# Mutating an antibody against a bacterial domain

A glutamine sits in one loop of our target, with a histidine beside it and aspartates on both flanks. The target is a bacterial gamma-butyrobetaine hydroxylase-like N-terminal domain-containing protein, and the binder is an antibody Fv. Every structure and binding effect here is inferred by computation, not observed in an experiment.

Target sequence: MTVAFQSGESFTFPAEYLRVMSPSAEVQGHSPLDRKTVGGKRSVGIVDLEQVGNYALKIIFDDQHDTGMYTWDLLYQLGRDHDALWAEYLGELEAKGLSRDVPGQA

Starting binder: VH: QVQLVQSGAEVKKPGASVKVSCKASGYTFTDYNINWMRQAPGQGLEWMGWIVTHRGKAKYADKFQGRVTFTLDTSISTAYMELSRLRSDDTAVYYCARKDPGNRVLDYWGQGTLVTVSS VL: DVVMTQSPLSLPVTLGQPASISCRSSQSLLDSDGDTPFHWYLQKPGQSPQLLIYKVSNRFSGVPDRFSGSGSGTDFTLKISRVEAEDVGVYYCMQMTYNPSTFGQGTKLEIK

Numbering runs sequentially along each chain. Binder residues are labelled heavy or light; all others, including that glutamine, Gln64, are the target's. Each trial is compared with the baseline, the best design so far.

## Heavy K57F

Does heavy K57F make the antibody a less effective binder? No, it is predicted to be about equally effective. Lysine and phenylalanine both rest against the target's Val47, which suggests that the charge matters little here. The baseline stays.

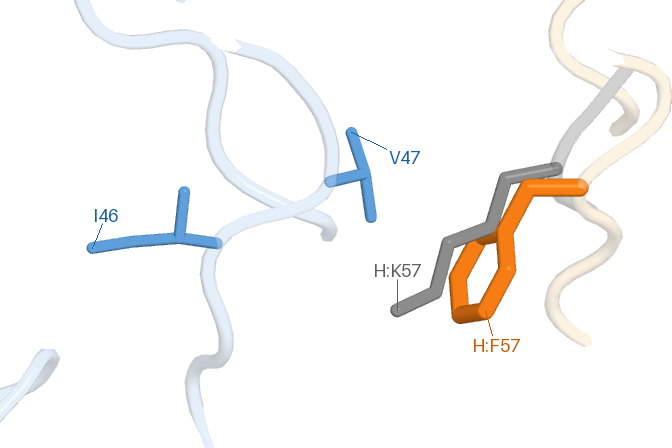
Heavy K57F near target Ile46 and Val47, with the old side chain gray, the new one orange and the target blue. These views use one predicted model apiece and draw its polar contacts as dashes; a bond that most other predictions lack is treated as absent in the text.

## Light N99A

Would light N99A make the binder better? Probably not; predicted binding looks unchanged. Alanine keeps the contact with Asp63 but gives up a hydrogen bond to the Asp62 backbone, so that bond seems dispensable. We keep the asparagine.

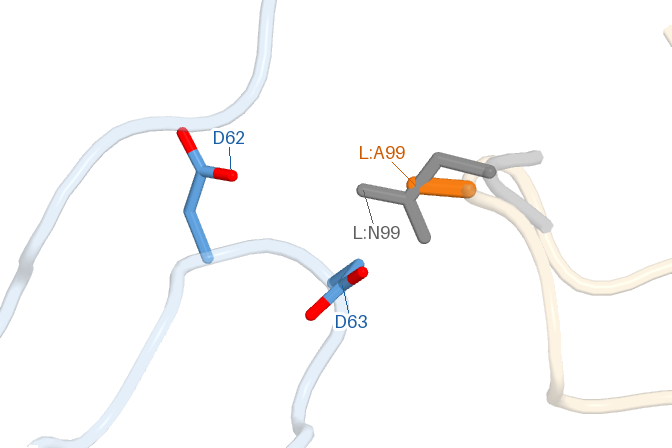
Light N99A beside target Asp62 and Asp63.

## Heavy H54R + light P37L

True or false: heavy H54R + light P37L would cost some binding. False; modelled binding is retained, and the baseline stands. Heavy His54 hydrogen-bonds to Asp48, whereas arginine only grazes Glu50. Light position 37 makes no lasting target contact either way. Elsewhere, heavy Arg104 loses packing, but it and light Asp31 gain hydrogen bonds to His65, perhaps an even trade.

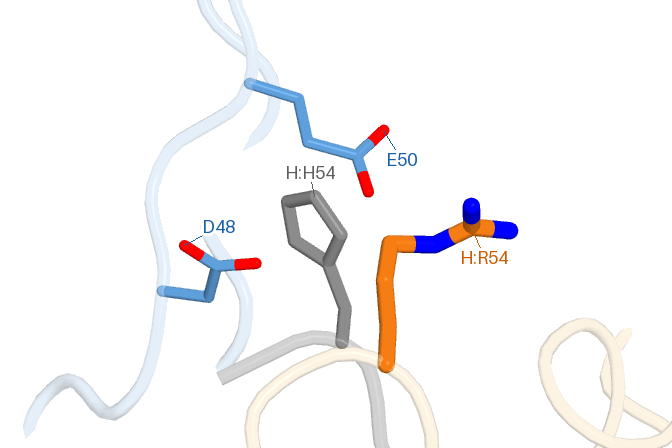
Heavy H54R with target Asp48 and Glu50.

## Heavy K99L + light S32D

Does heavy K99L + light S32D reduce binding? Yes, the predicted drop is large. Heavy Lys99 lies against Gln64 and forms a salt bridge with Asp66, while light Ser32 hydrogen-bonds to Arg19 and touches Val38. The variant cannot be placed reliably on the target. Losing the salt bridge is a plausible cause, but we cannot separate the two mutations.

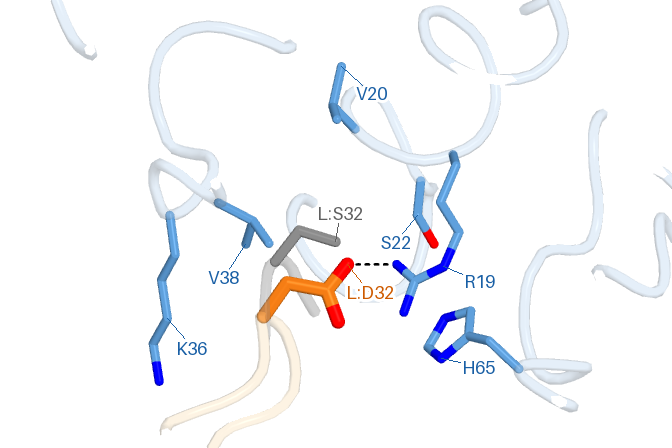
Light S32D among target Arg19, Val20, Lys36 and Val38.

## Light D33Y

What verdict would you give light D33Y? Unfavourable; computed binding falls steeply. Light Asp33 sits against Ser24 and hydrogen-bonds to His65 and Thr67. With tyrosine, no trustworthy complex emerges, possibly because the ring is too large for this polar niche.

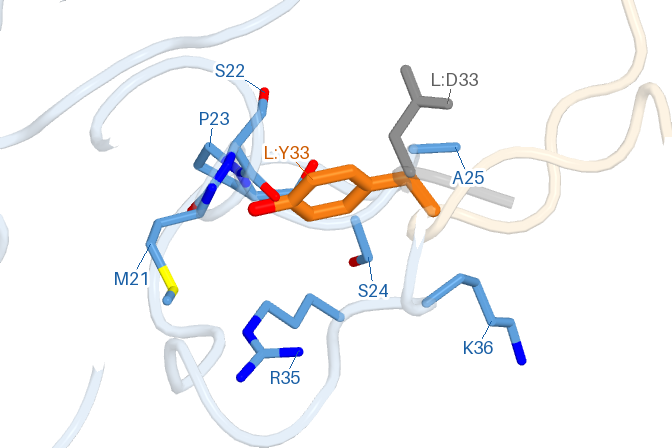
Light D33Y laid onto the baseline pose, near target Ser22, Ser24, Arg35 and Lys36.

## Heavy N35P + light D33T

Does heavy N35P + light D33T render the binder less effective? Yes, far less, by prediction, and its placement becomes uncertain. Proline cannot reproduce the side-chain hydrogen bond from heavy Asn35 to Gln64, and threonine removes the carboxylate facing His65 and Thr67. Either or both could be responsible.

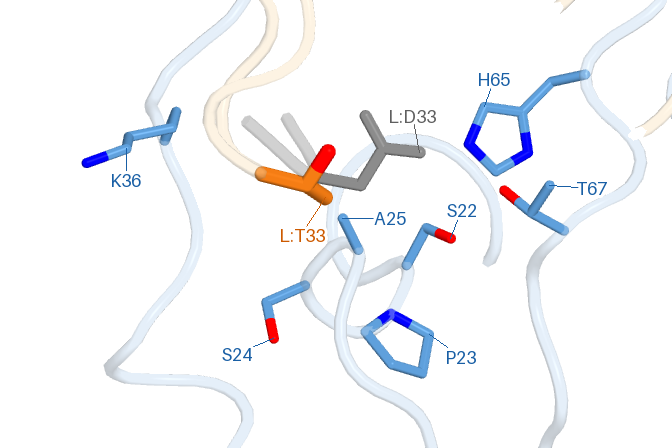
Light D33T laid onto the baseline pose, near target Ser24, His65 and Thr67.

## Light D33I

Would light D33I improve the binder? Probably not; it looks far worse in the model, with no dependable bound arrangement. Isoleucine is smaller than tyrosine, so ring size cannot be the whole story. The niche by His65 and Thr67 seems to prefer aspartate's compact, charged hydrogen-bond acceptor. The starting design remains our baseline.

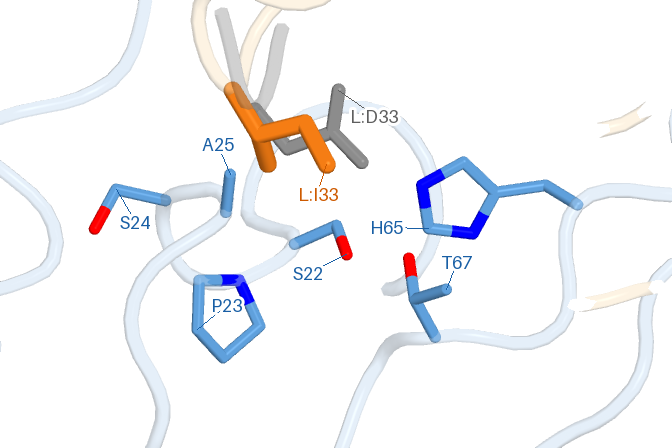
Light D33I laid onto the baseline pose, beside target Ser24, His65 and Thr67.

## Heavy H54K + heavy P101S

True or false: heavy H54K + heavy P101S would sacrifice some binding. False; the design gains predicted binding. Heavy position 54 exchanges a hydrogen bond to Asp48 for a salt bridge with Glu50. At heavy 101, proline only brushes Asp66, but serine's hydroxyl can hydrogen-bond to it.

Both changes suit acidic partners, so neither gets sole credit. Although heavy Trp50 loses its hydrogen bond to the Asp62 backbone, the pair enters the baseline.

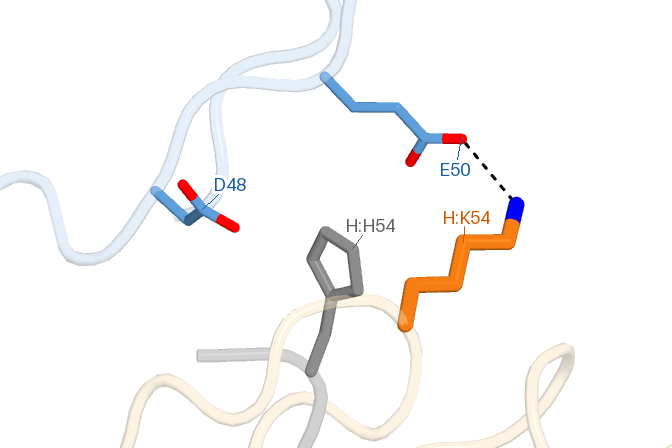
Heavy H54K with target Asp48 and Glu50.

## Light N99D

Does light N99D reduce binding? Yes, it is expected to. The baseline asparagine lies against Asp62 and Asp63. Aspartate still touches Asp63 but puts a negative charge near Asp62. Since alanine is tolerated in the starting design, repulsion is a likelier cause than loss of the amide.

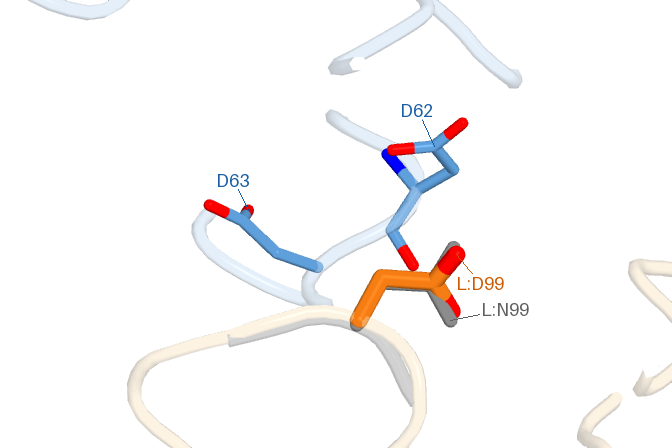
Light N99D beside target Asp62 and Asp63.

## Heavy W50T

How would you judge heavy W50T? Unfavourable; predicted binding goes far down. Tryptophan spreads across Ile60, Asp62 and Gln64, while threonine reaches only Gln64. A new hydrogen bond to that glutamine, plus contacts gained elsewhere, apparently cannot replace the broad ring.

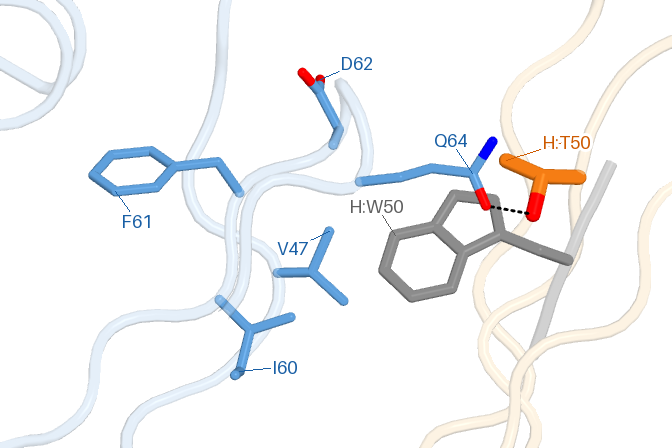
Heavy W50T with target Val47, Ile60, Asp62 and Gln64.

## Light S32T

Does light S32T leave the binder less effective? No, it is modelled as more effective. Threonine preserves serine's hydrogen bond to Arg19, its backbone pairing with Lys36 and its contact with Val38, and also reaches Val20. The extra methyl group probably adds nonpolar packing at no cost to the polar bonds. We carry it forward.

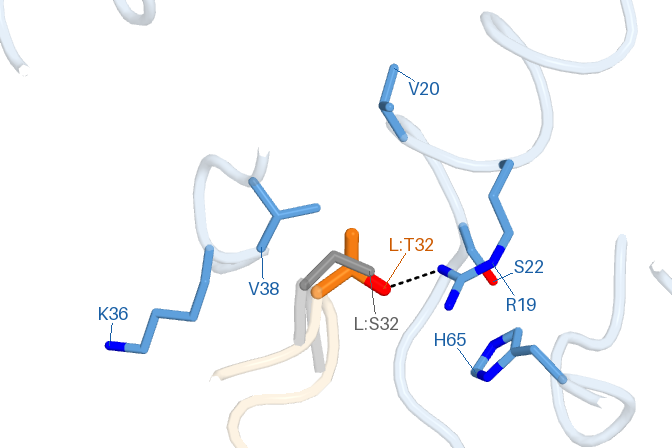
Light S32T among target Arg19, Val20, Lys36 and Val38.

## Light N99W

Would light N99W make a better binder? Probably not; the prediction is much worse. Tryptophan still meets Asp62 and Asp63, but this position's backbone hydrogen bond to Gln105, present in the current baseline, disappears. Heavy Ser101 also loses its bond to Asp66, and heavy Trp50 its contact with Val47. The bulk may be shifting the wider interface.

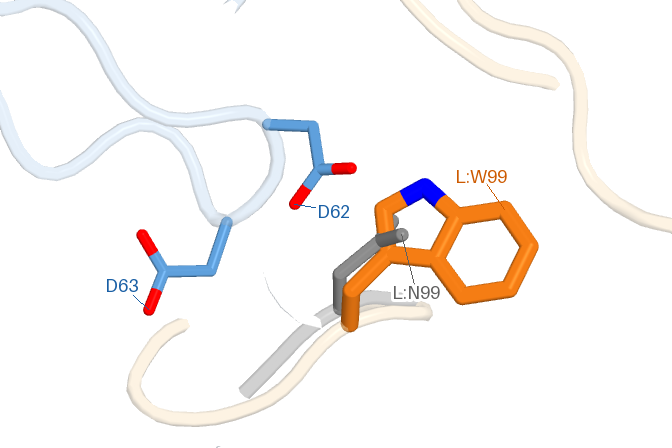
Light N99W beside target Asp62 and Asp63.

## Heavy S101F

True or false: heavy S101F would cost the antibody binding. True; the computed loss is large, and no convincing complex forms. Phenylalanine lacks the hydroxyl that bonds to Asp66, and its ring may crowd that charged residue.

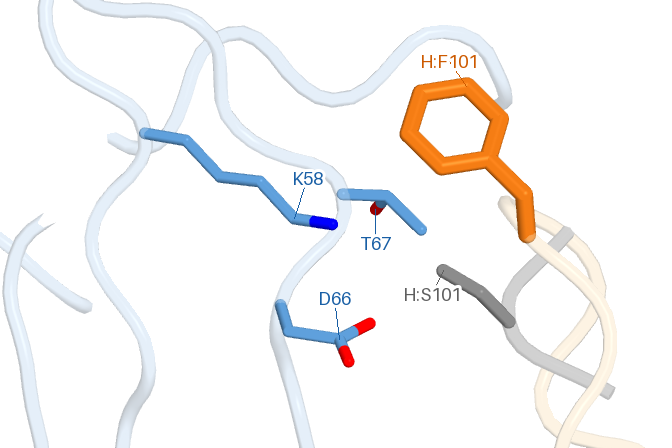
Heavy S101F near target Lys58, Asp66 and Thr67.

## Light Y98L

Does light Y98L weaken binding? Yes, according to the prediction. Leucine keeps tyrosine's contacts with Gly40, Lys41 and Val102 but drops its hydrogen bond to the Gly39 backbone. That suggests the hydroxyl matters, although other contacts rearrange too, and heavy Ser101 loses its bond to Asp66.

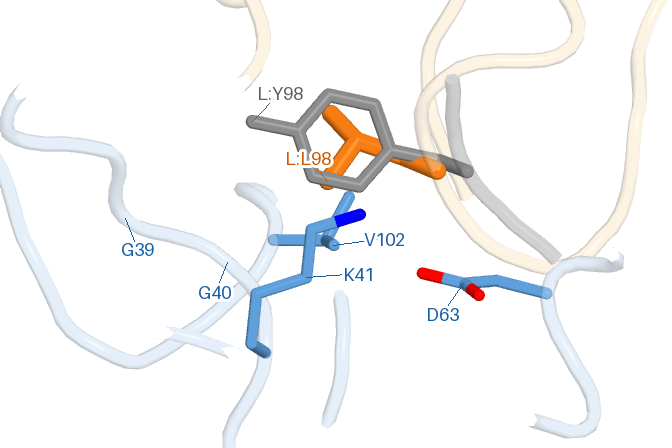
Light Y98L with target Gly39, Gly40, Lys41 and Val102.

## Light T97K

What is your verdict on light T97K? Unfavourable; modelled binding drops sharply. Both residues hydrogen-bond to Lys41 through their backbone, so the local contacts do not explain it. The effect may be indirect: amid some gains, heavy Trp50 leaves Ile60, and heavy Lys99 and heavy Ser101 lose hydrogen bonds to Gln64 and Asp66, respectively.

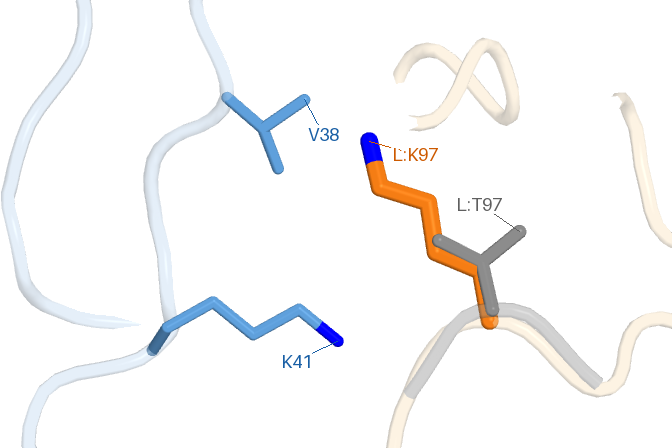
Light T97K near target Val38 and Lys41.

## Heavy S101M

Does heavy S101M make the binder less effective? Yes, it is predicted to be far less so, with no reliable placement. Methionine is more flexible than phenylalanine, yet it too removes the hydroxyl facing Asp66. Together they suggest that this position needs something small and polar.

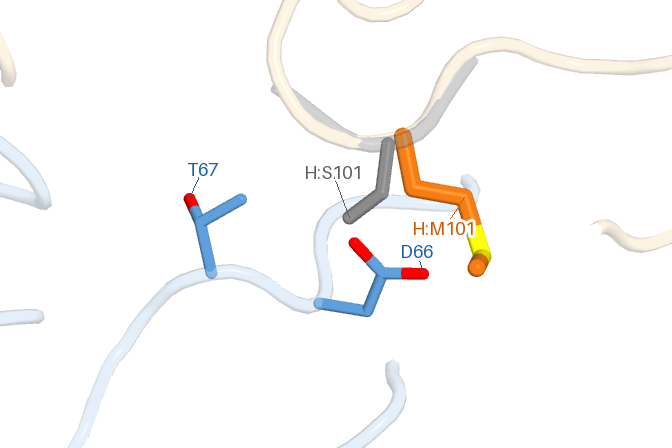
Heavy S101M laid onto the baseline pose, near target Asp66 and Thr67.

## Light Q27M

Would light Q27M make the binder better? Probably, yes; predicted binding improves. Glutamine only skims Gly39, Gly40 and the stretch from Asp101 to Pro103. Methionine settles against Val102 and Pro103, whose nonpolar side chains plausibly suit it better. The mutation joins the baseline.

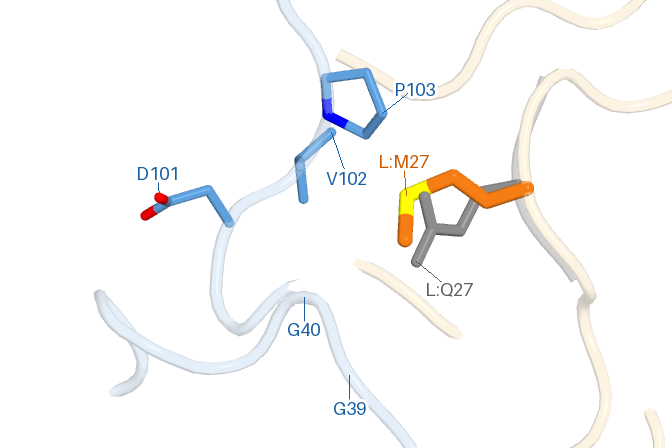
Light Q27M with target Gly39, Gly40, Asp101, Val102 and Pro103.

## What does this target want?

The best design of the series carries heavy H54K + heavy P101S + light Q27M + light S32T. It is predicted to bind far better than the start, with a confidently modelled interface.

Final binder: VH: QVQLVQSGAEVKKPGASVKVSCKASGYTFTDYNINWMRQAPGQGLEWMGWIVTKRGKAKYADKFQGRVTFTLDTSISTAYMELSRLRSDDTAVYYCARKDSGNRVLDYWGQGTLVTVSS VL: DVVMTQSPLSLPVTLGQPASISCRSSMSLLDTDGDTPFHWYLQKPGQSPQLLIYKVSNRFSGVPDRFSGSGSGTDFTLKISRVEAEDVGVYYCMQMTYNPSTFGQGTKLEIK

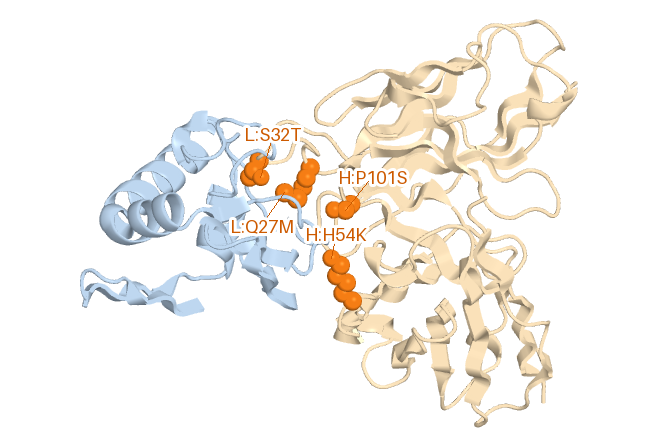
The whole final complex, with the target pale blue, the binder pale orange and the side chains that differ from the start as orange spheres.

On the heavy chain, the predictions favour positive charges and hydrogen-bond donors facing the target's acids: heavy Lys54 at Glu50, heavy Arg55 at Asp48, and heavy Lys99 with the small heavy Ser101 at Asp66. Around Gln64, they favour the broad ring of heavy Trp50, with heavy Asn35 supplying a hydrogen bond.

On the light chain, they favour a nonpolar methionine at 27 against Val102 and Pro103, threonine at 32 by Arg19 and Val20, and tyrosine at 98 reaching Gly39. Aspartate is preferred at light 33, though the final model keeps only its contact with Ser24.

Heavy 57 appears more forgiving. The predictions argue against shrinking heavy Trp50, placing large hydrophobic groups at heavy 101 or light 33, putting lysine at light 97, and bringing negative charge or great bulk to light 99.